The target is a fibronectin type-III domain of human receptor-type tyrosine-protein phosphatase beta.

Target sequence: EPERCNFTLAESKASSHSVSIQWRILGSPCNFSLIYSSDTLGAALCPTFRIDNTTYGCNLQDLQAGTIYNFRIISLDEERTVVLQTDPL

Starting minibinder sequence: NKAAKVFKKAFKMLKNESAQKVQEMVKKELKDAKSLKEFLKEGAKMLKKMKGMSKKQERLAKLFEKLAKREDVSPEENVAEALARLQHFMQQ

Predicted starting complex, target first:
């Protein structure tokens, strides 16, 4: 039976106007998308970057200070989702 | 209807534009929850009409129908997920 795409958060850094999120594949390689949202901003896709064979990231700039953001990292190859909510920036 | 027109445009754009850029176009054209849900319904219909329907294509059409009904997240988030998954399907 093939091993599932599995991943875990590696790094999460925030400033008043930016967020950087990285995650690492633990199992079979798979493809991802990241959606972010807030109460005042609807939802948008974050461009993902491949850092190495197992690590991916997304860097967001020009965000609003004092705002809570929600992130959904979705596996495009399987029905697996990881949700992360920030503290107010 | 406008949602069907916007879906056809989005489908064409996904061939050579990022999903992020396509989402920006969709959000500018379809400004309310009803029209965004209709976008997903029209997408499902179009996906079902494509010849040579595979298991992956069938799953994608069913996913669009599911996202049109999902209410625990915003319609904009449902559209974002739908576009990302559609583009992934097209690149395979």
């Amino acid at each position: 039976e093939p091993e599932r795409c599995n991943f875990t958060l590696a790094e999460s850094k925030a400033s008043s106007h930016s967020v950087s999120i990285q995650w690492r594949i633990l199992g079979s390689p798979c493809n991802f998308s990241l959606i972010y949202s807030s109460d005042t901003l609807g939802a948008a896709l974050c461009p993902t970057f491949r850092i190495d064979n197992t690590t991916y990231g997304c860097n967001l700039q020009d965000l609003q200070a004092g705002t809570i953001y929600n992130f959904r990292i979705i596996s495009l190859d399987e029905e697996r989702t990881v949700v992360l909510q920030t503290d107010p920036l | 209807n406008k949602a069907a027109k916007v879906f056809k445009k989005a489908f064409k754009m996904l061939k050579n534009e990022s999903a992020q850029k396509v989402q920006e176009m969709v959000k500018k054209e379809l400004k309310d929850a009803k029209s965004l849900k209709e976008f997903l319904k029209e997408g499902a219909k179009m996906l079902k009409k494509m010849k040579g329907m595979s298991k992956k294509q069938e799953r994608l059409a069913k996913l669009f129908e599911k996202l049109a009904k999902r209410e625990d997240v915003s319609p904009e988030e449902n559209v974002a997920e739908a576009l990302a998954r559609l583009q992934h399907f097209m690149q395979q």

All structures and binding outcomes described here are computed predictions rather than measurements.

## Mutant 1: A80L

Binder A80, in helix 5, rests against target I35 and L45. A80L is predicted to stabilize the complex greatly and becomes the current lead. Leucine also reaches target A43 and A44, probably filling a hydrophobic patch more completely. Binder Q20 gains a backbone hydrogen bond to target L45, while binder Q23 and E76 lose theirs to target A43.

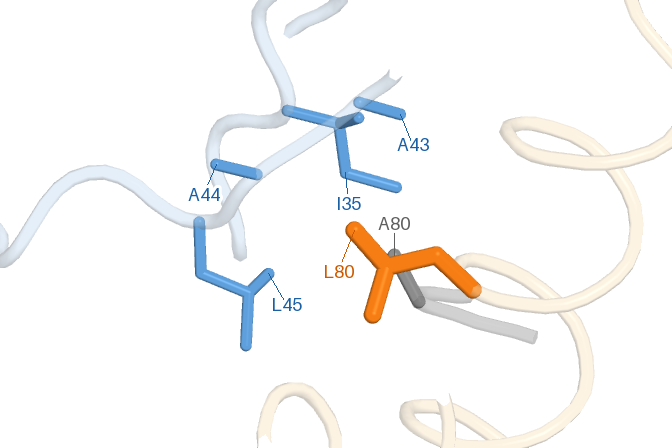
A80L beside target I35, A43, A44 and L45, with the old side chain gray, the new one orange and target residues blue. Throughout, dashed lines are the polar contacts of just the one model drawn; some don't hold up in repeat predictions, and the text doesn't count them.

## Mutant 2: Q20L+R70E

Binder Q20, in helix 2, contacts target A44 and the L45 backbone; binder loop residue R70 lies near target R72. Predicted engagement falls sharply. L20 only grazes the target and E70 finds no stable partner, so the lost hydrogen bond may outweigh any relief of charge repulsion.

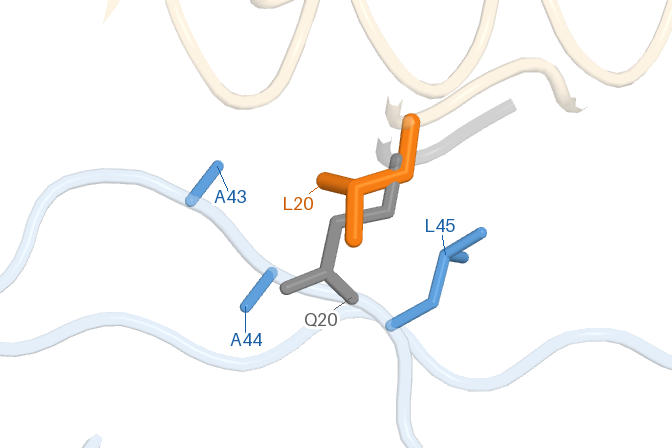
Q20L beside target A43, A44 and L45.

## Mutant 3: Q23L+L63K+E81K

Binder Q23 (helix 2) and L63 (helix 4) brush target A43 and E79, respectively, while binder E81 (helix 5) meets target I35 and I74. These replacements severely hinder predicted binding. No reliable pose emerges, leaving the cause unresolved.

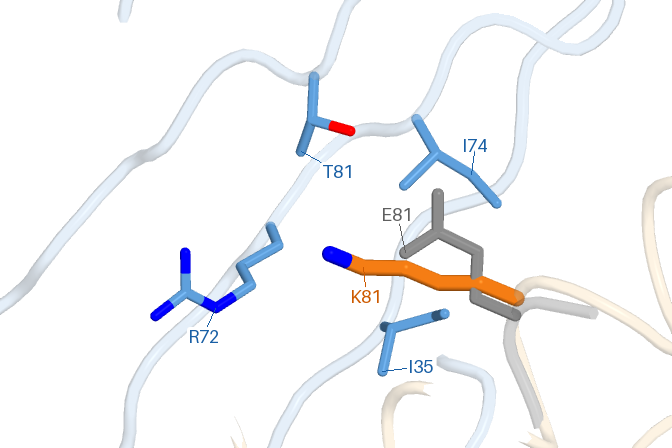
E81K with target I35, R72, I74 and T81.

## Mutant 4: R70N+R85H+H88R

Binder R70 neighbors target R72. In helix 5, R85 hydrogen-bonds to the target backbone at S75 and E78, and H88 contacts target N31, L76 and D77. Introducing these replacements greatly lowers predicted affinity. The binder cannot be placed with confidence, so contacts offer no explanation.

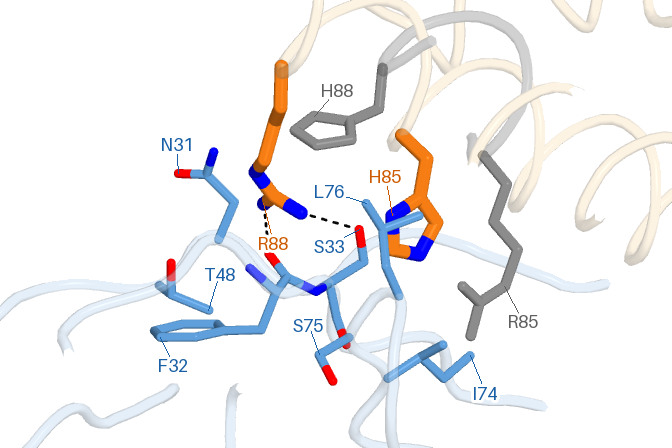
R85H+H88R with target N31, S75, L76 and nearby residues.

## Mutant 5: E76Y+L80I

Binder E76, in helix 5, skims target G42 and A43, while L80 covers target I35 and A43 to L45. Much predicted affinity is lost. Y76 leans on target A43, but I80 misses target A44 and binder Q20 loses its hydrogen bond. Isoleucine's branching near the backbone may fit poorly, although its effect is not isolated.

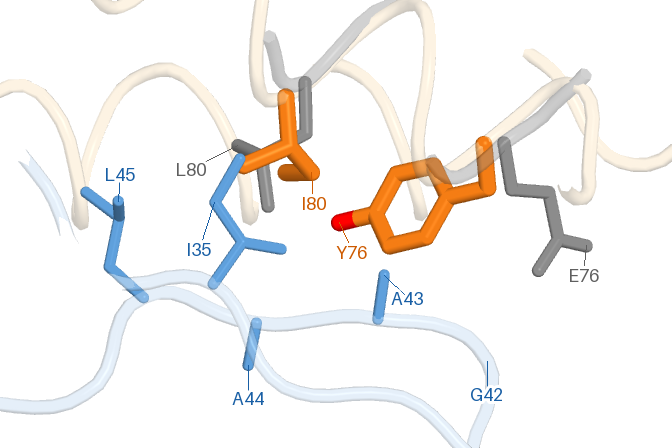
E76Y+L80I beside target I35 and G42 to L45.

## Mutant 6: R70N+E77D

Binder R70 sits near target R72, with which E77 in helix 5 forms a salt bridge; E77 also contacts target I35, S37 and A43. The pair strongly destabilizes the modelled complex. Binder N70 makes no lasting contact and D77 retains only target A43, suggesting that aspartate has the charge but lacks the reach.

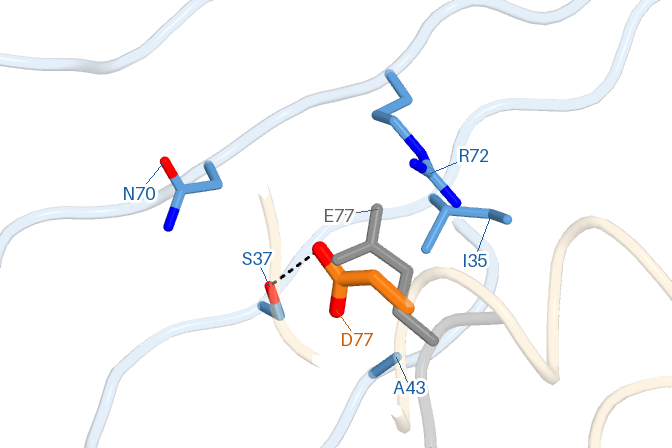
E77D with target I35, S37, A43, N70 and R72.

## Mutant 7: Q23F+L63I

Binder Q23 and L63 make only glancing contact with target A43 and E79, respectively. Predicted engagement improves, and this mutant becomes the current lead. F23 and I63 now sit firmly against those same partners. Closer nonpolar contact plausibly helps, but neither replacement can be credited alone.

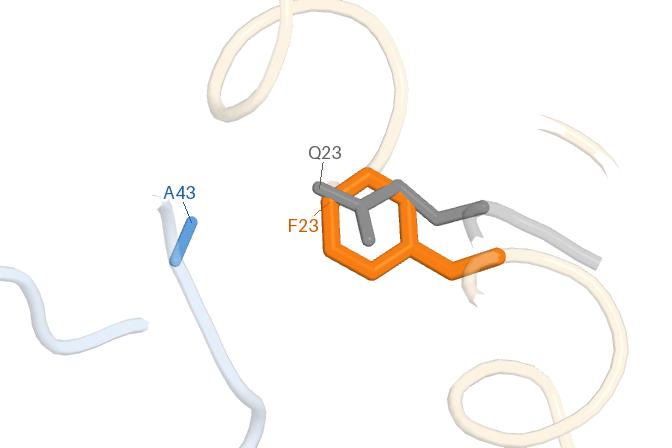
Q23F beside target A43.

## Mutant 8: K66I+R85K

Binder K66, in helix 4, forms a salt bridge with target E79, and R85 bonds to the backbone of target S75 and E78. The pair is predicted to hinder binding. K85 keeps those bonds and adds target L76, whereas I66 touches target E79 without pairing its charge. The missing salt bridge is a likely cost.

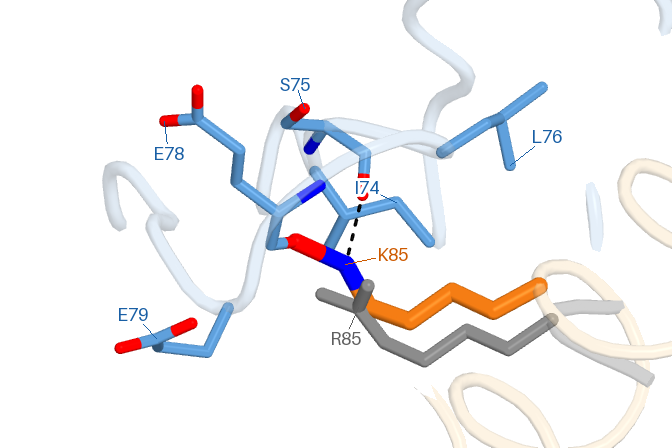
R85K with target I74, S75, L76, E78 and E79.

## Mutant 9: E76S+L80W+R85W

Along binder helix 5, E76 grazes target G42 and A43, L80 occupies the patch around target I35, and R85 holds the backbone of target S75 and E78. Introducing these replacements lowers expected affinity steeply. No dependable pose is found; two tryptophans may simply be too bulky.

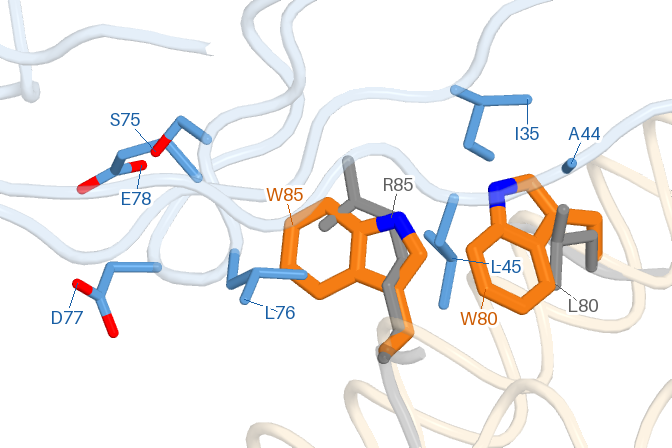
L80W+R85W, laid onto the earlier design's pose, with target I35, A44, L45 and S75 to E78.

## Mutant 10: A84N+H88N

Binder A84, in helix 5, lightly touches target S33 and L76, while H88 lies against target N31 and L76 and hydrogen-bonds to target D77. Computed affinity suffers a large loss. The pose is too uncertain to show which asparagine matters.

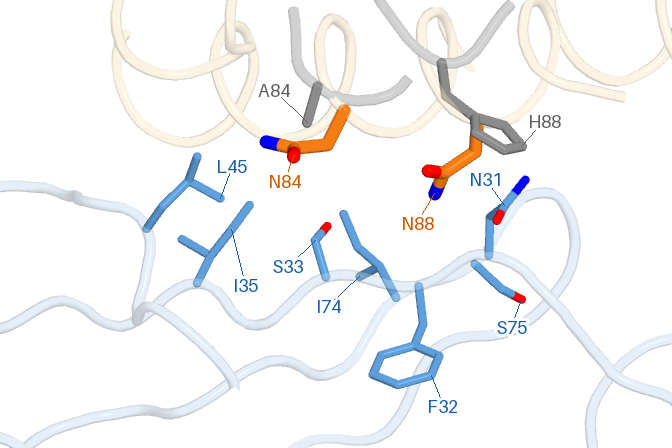
A84N+H88N with target N31, F32, S33 and nearby residues.

## Mutant 11: F23Q+R70K+E81D

Binder F23 rests on target A43, R70 lies near target R72, and E81 contacts target I74. The combination destabilizes the predicted complex. D81 adds target I35 and a salt bridge to target R72, but K70 preserves the like-charge pairing and Q23 scarcely reaches target A43. Losing the aromatic contact may contribute.

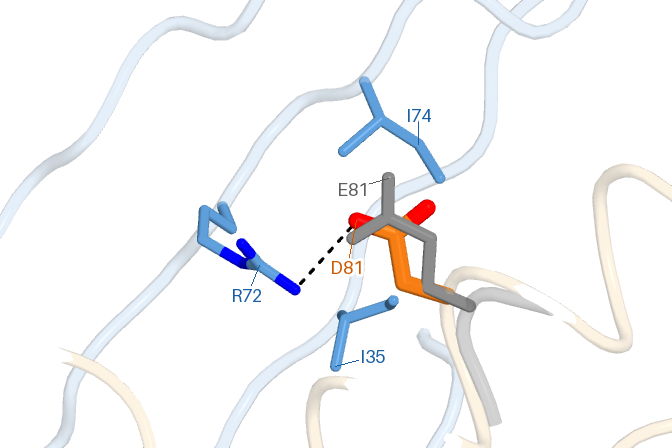
E81D beside target I35, R72 and I74.

## Mutant 12: Q20L

Binder Q20, now replaced alone, lies against target A44 and hydrogen-bonds to the target L45 backbone. The predicted outcome for engagement is a large loss. L20 merely brushes L45. Its side chain cannot hydrogen-bond, which suggests that this position depends on glutamine's amide.

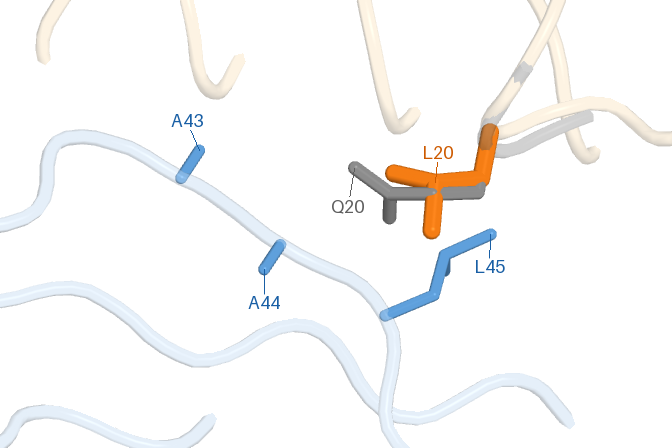
Q20L with target A43, A44 and L45.

## Mutant 13: L80F

Binder L80 nestles among target I35, A43, A44 and L45. L80F strongly hinders modelled binding. Phenylalanine touches the same residues, but binder E77 loses target A43 as nearby contacts rearrange. The contacts do not fully explain the drop; the rigid ring probably fits less well than leucine.

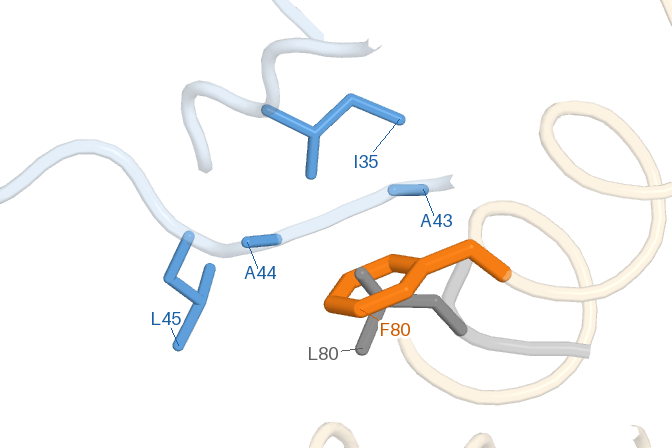
L80F beside target I35, A43, A44 and L45.

## Mutant 14: R70S+E76R+E77G

Binder R70 neighbors target R72, E76 skims target G42 and A43, and E77 engages target I35, S37, A43 and R72. Introducing these replacements lowers predicted affinity. S70 has no steady partner, R76 and G77 make only marginal contact, and binder K66 loses its salt bridge. Removing the E77 side chain is a plausible cause.

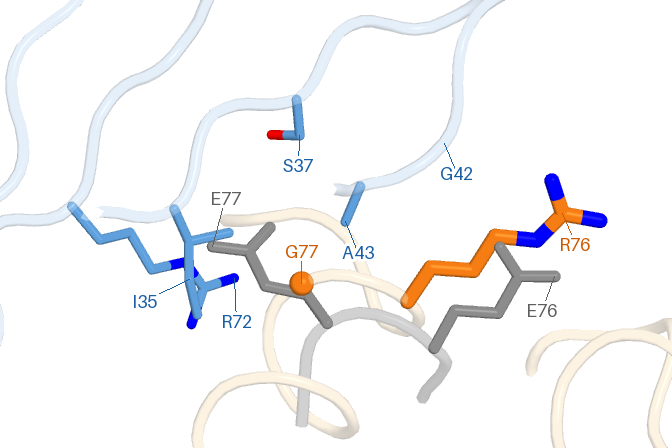
E76R+E77G with target I35, S37, G42, A43 and R72.

## Mutant 15: R70F

Binder R70 places its positive charge near that of target R72. As a result of R70F, predicted affinity is lost. F70 hardly reaches R72, although binder V73 and E81 gain contacts with it. These changes leave the loss unexplained, but removing an apparent repulsion need not help.

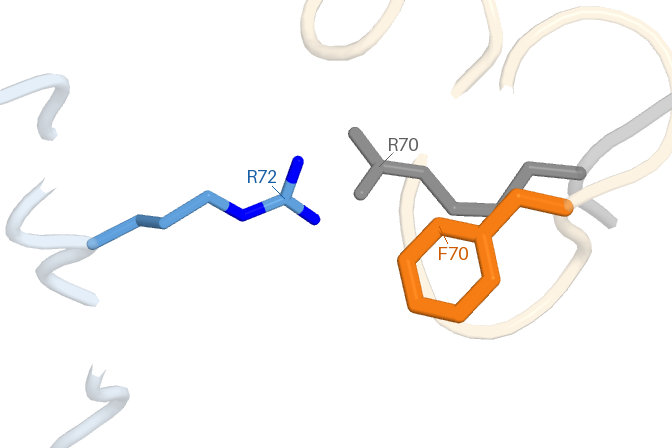
R70F beside target R72.

## Mutant 16: R59Y+A84R

Binder R59, in helix 4, grazes target D77 to E79, and A84 grazes target S33 and L76. The pair greatly destabilizes the computed complex. Y59 hydrogen-bonds to target E3, and R84 to target N31, F32 and S33. However, the pose shifts, parting binder I63 and K66 from target E79 and breaking the bond from binder E77 to target S37. The new bonds apparently cannot compensate.

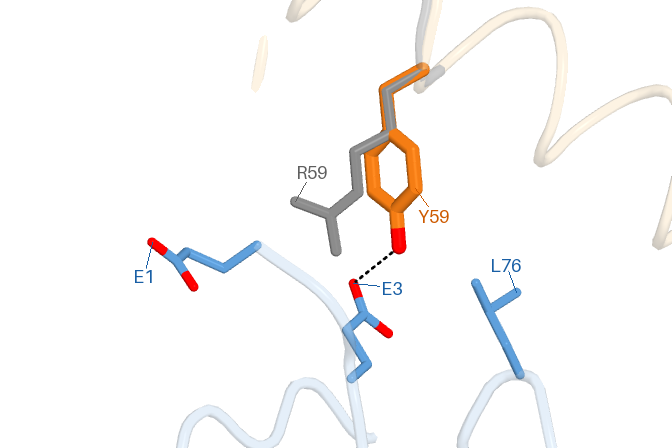
R59Y with target E1, E3 and L76, the old binder laid onto the new pose.

## Mutant 17: I63A+E81M+R85K

Binder I63 contacts target E79, E81 contacts target I74, and R85 bonds to the backbone of target S75 and E78. Predicted engagement improves, making this the current lead. A63 retains its partner, M81 spans target I35, I74, T81 and V82, and K85 adds target L76 and the target R80 backbone. Flexible, nonpolar methionine plausibly suits its largely hydrophobic surroundings, though all three replacements may contribute.

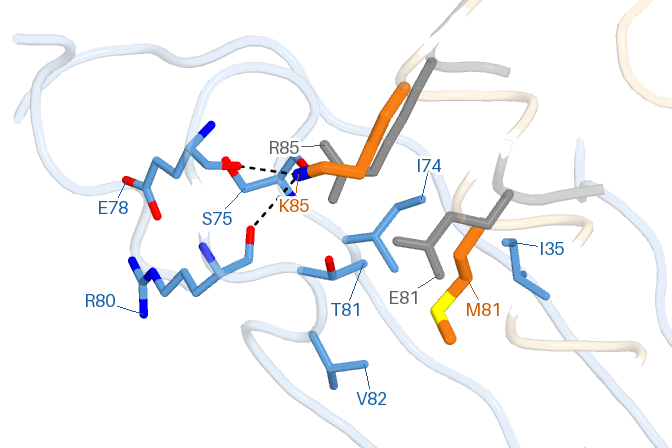
E81M+R85K with target I35, I74, S75, E78, R80, T81 and V82.

## Mutant 18: M81E

Binder M81 lies across target I35, I74, T81 and V82. Reverting it hinders predicted binding, so methionine stays. E81 keeps only target I74 and T81. This isolated replacement supports the inference that broad nonpolar contact here accounts for some of the preceding gain.

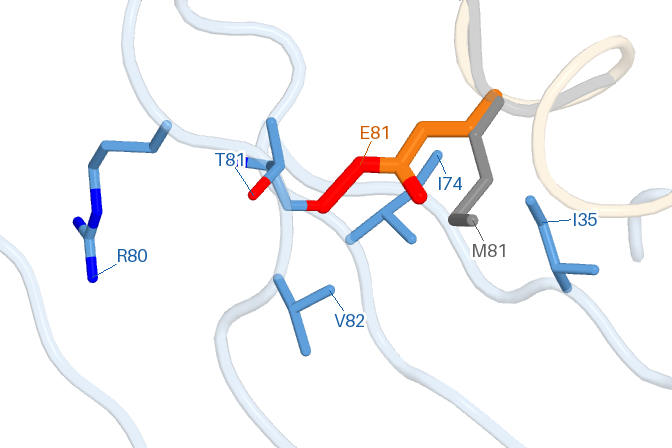
M81E with target I35, I74, R80, T81 and V82.

## What the predictions favor

The best design overall is mutant 17, which carries Q23F+L63A+A80L+E81M+R85K relative to the start and is predicted to bind far better.

Final sequence: NKAAKVFKKAFKMLKNESAQKVFEMVKKELKDAKSLKEFLKEGAKMLKKMKGMSKKQERLAKAFEKLAKREDVSPEENVLMALAKLQHFMQQ

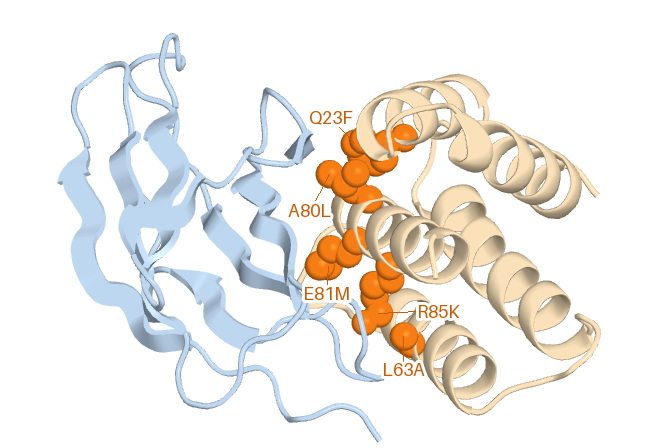
The final complex, with the target pale blue, the binder pale orange and side chains that differ from the start as orange spheres.

The predictions favor a binder whose helix 5 covers the target's hydrophobic strand residues with well-fitted nonpolar side chains. Against target I35 and A43 to L45, leucine at binder position 80 outperforms both alanine and phenylalanine. At position 81, facing target I35 and I74, methionine outperforms glutamate.

Around this center, the models favor polar side chains with sufficient reach, most clearly binder Q20 for the target L45 backbone. Combined replacements also suggest keeping binder E77 for target S37 and R72, K66 for target E79, lysine or arginine at 85 for the target loop backbone, H88 for target D77, and the nonpolar F23 against target A43.

The predictions disfavor aromatic bulk at binder position 80 and trading hydrogen bonds or salt bridges at 20, 66 and 77 for shorter or nonpolar side chains. Every mutant that replaces binder R70 or enlarges A84 also fares worse, so neither an apparent charge clash nor a chance of extra hydrogen bonds is sufficient reason to alter them.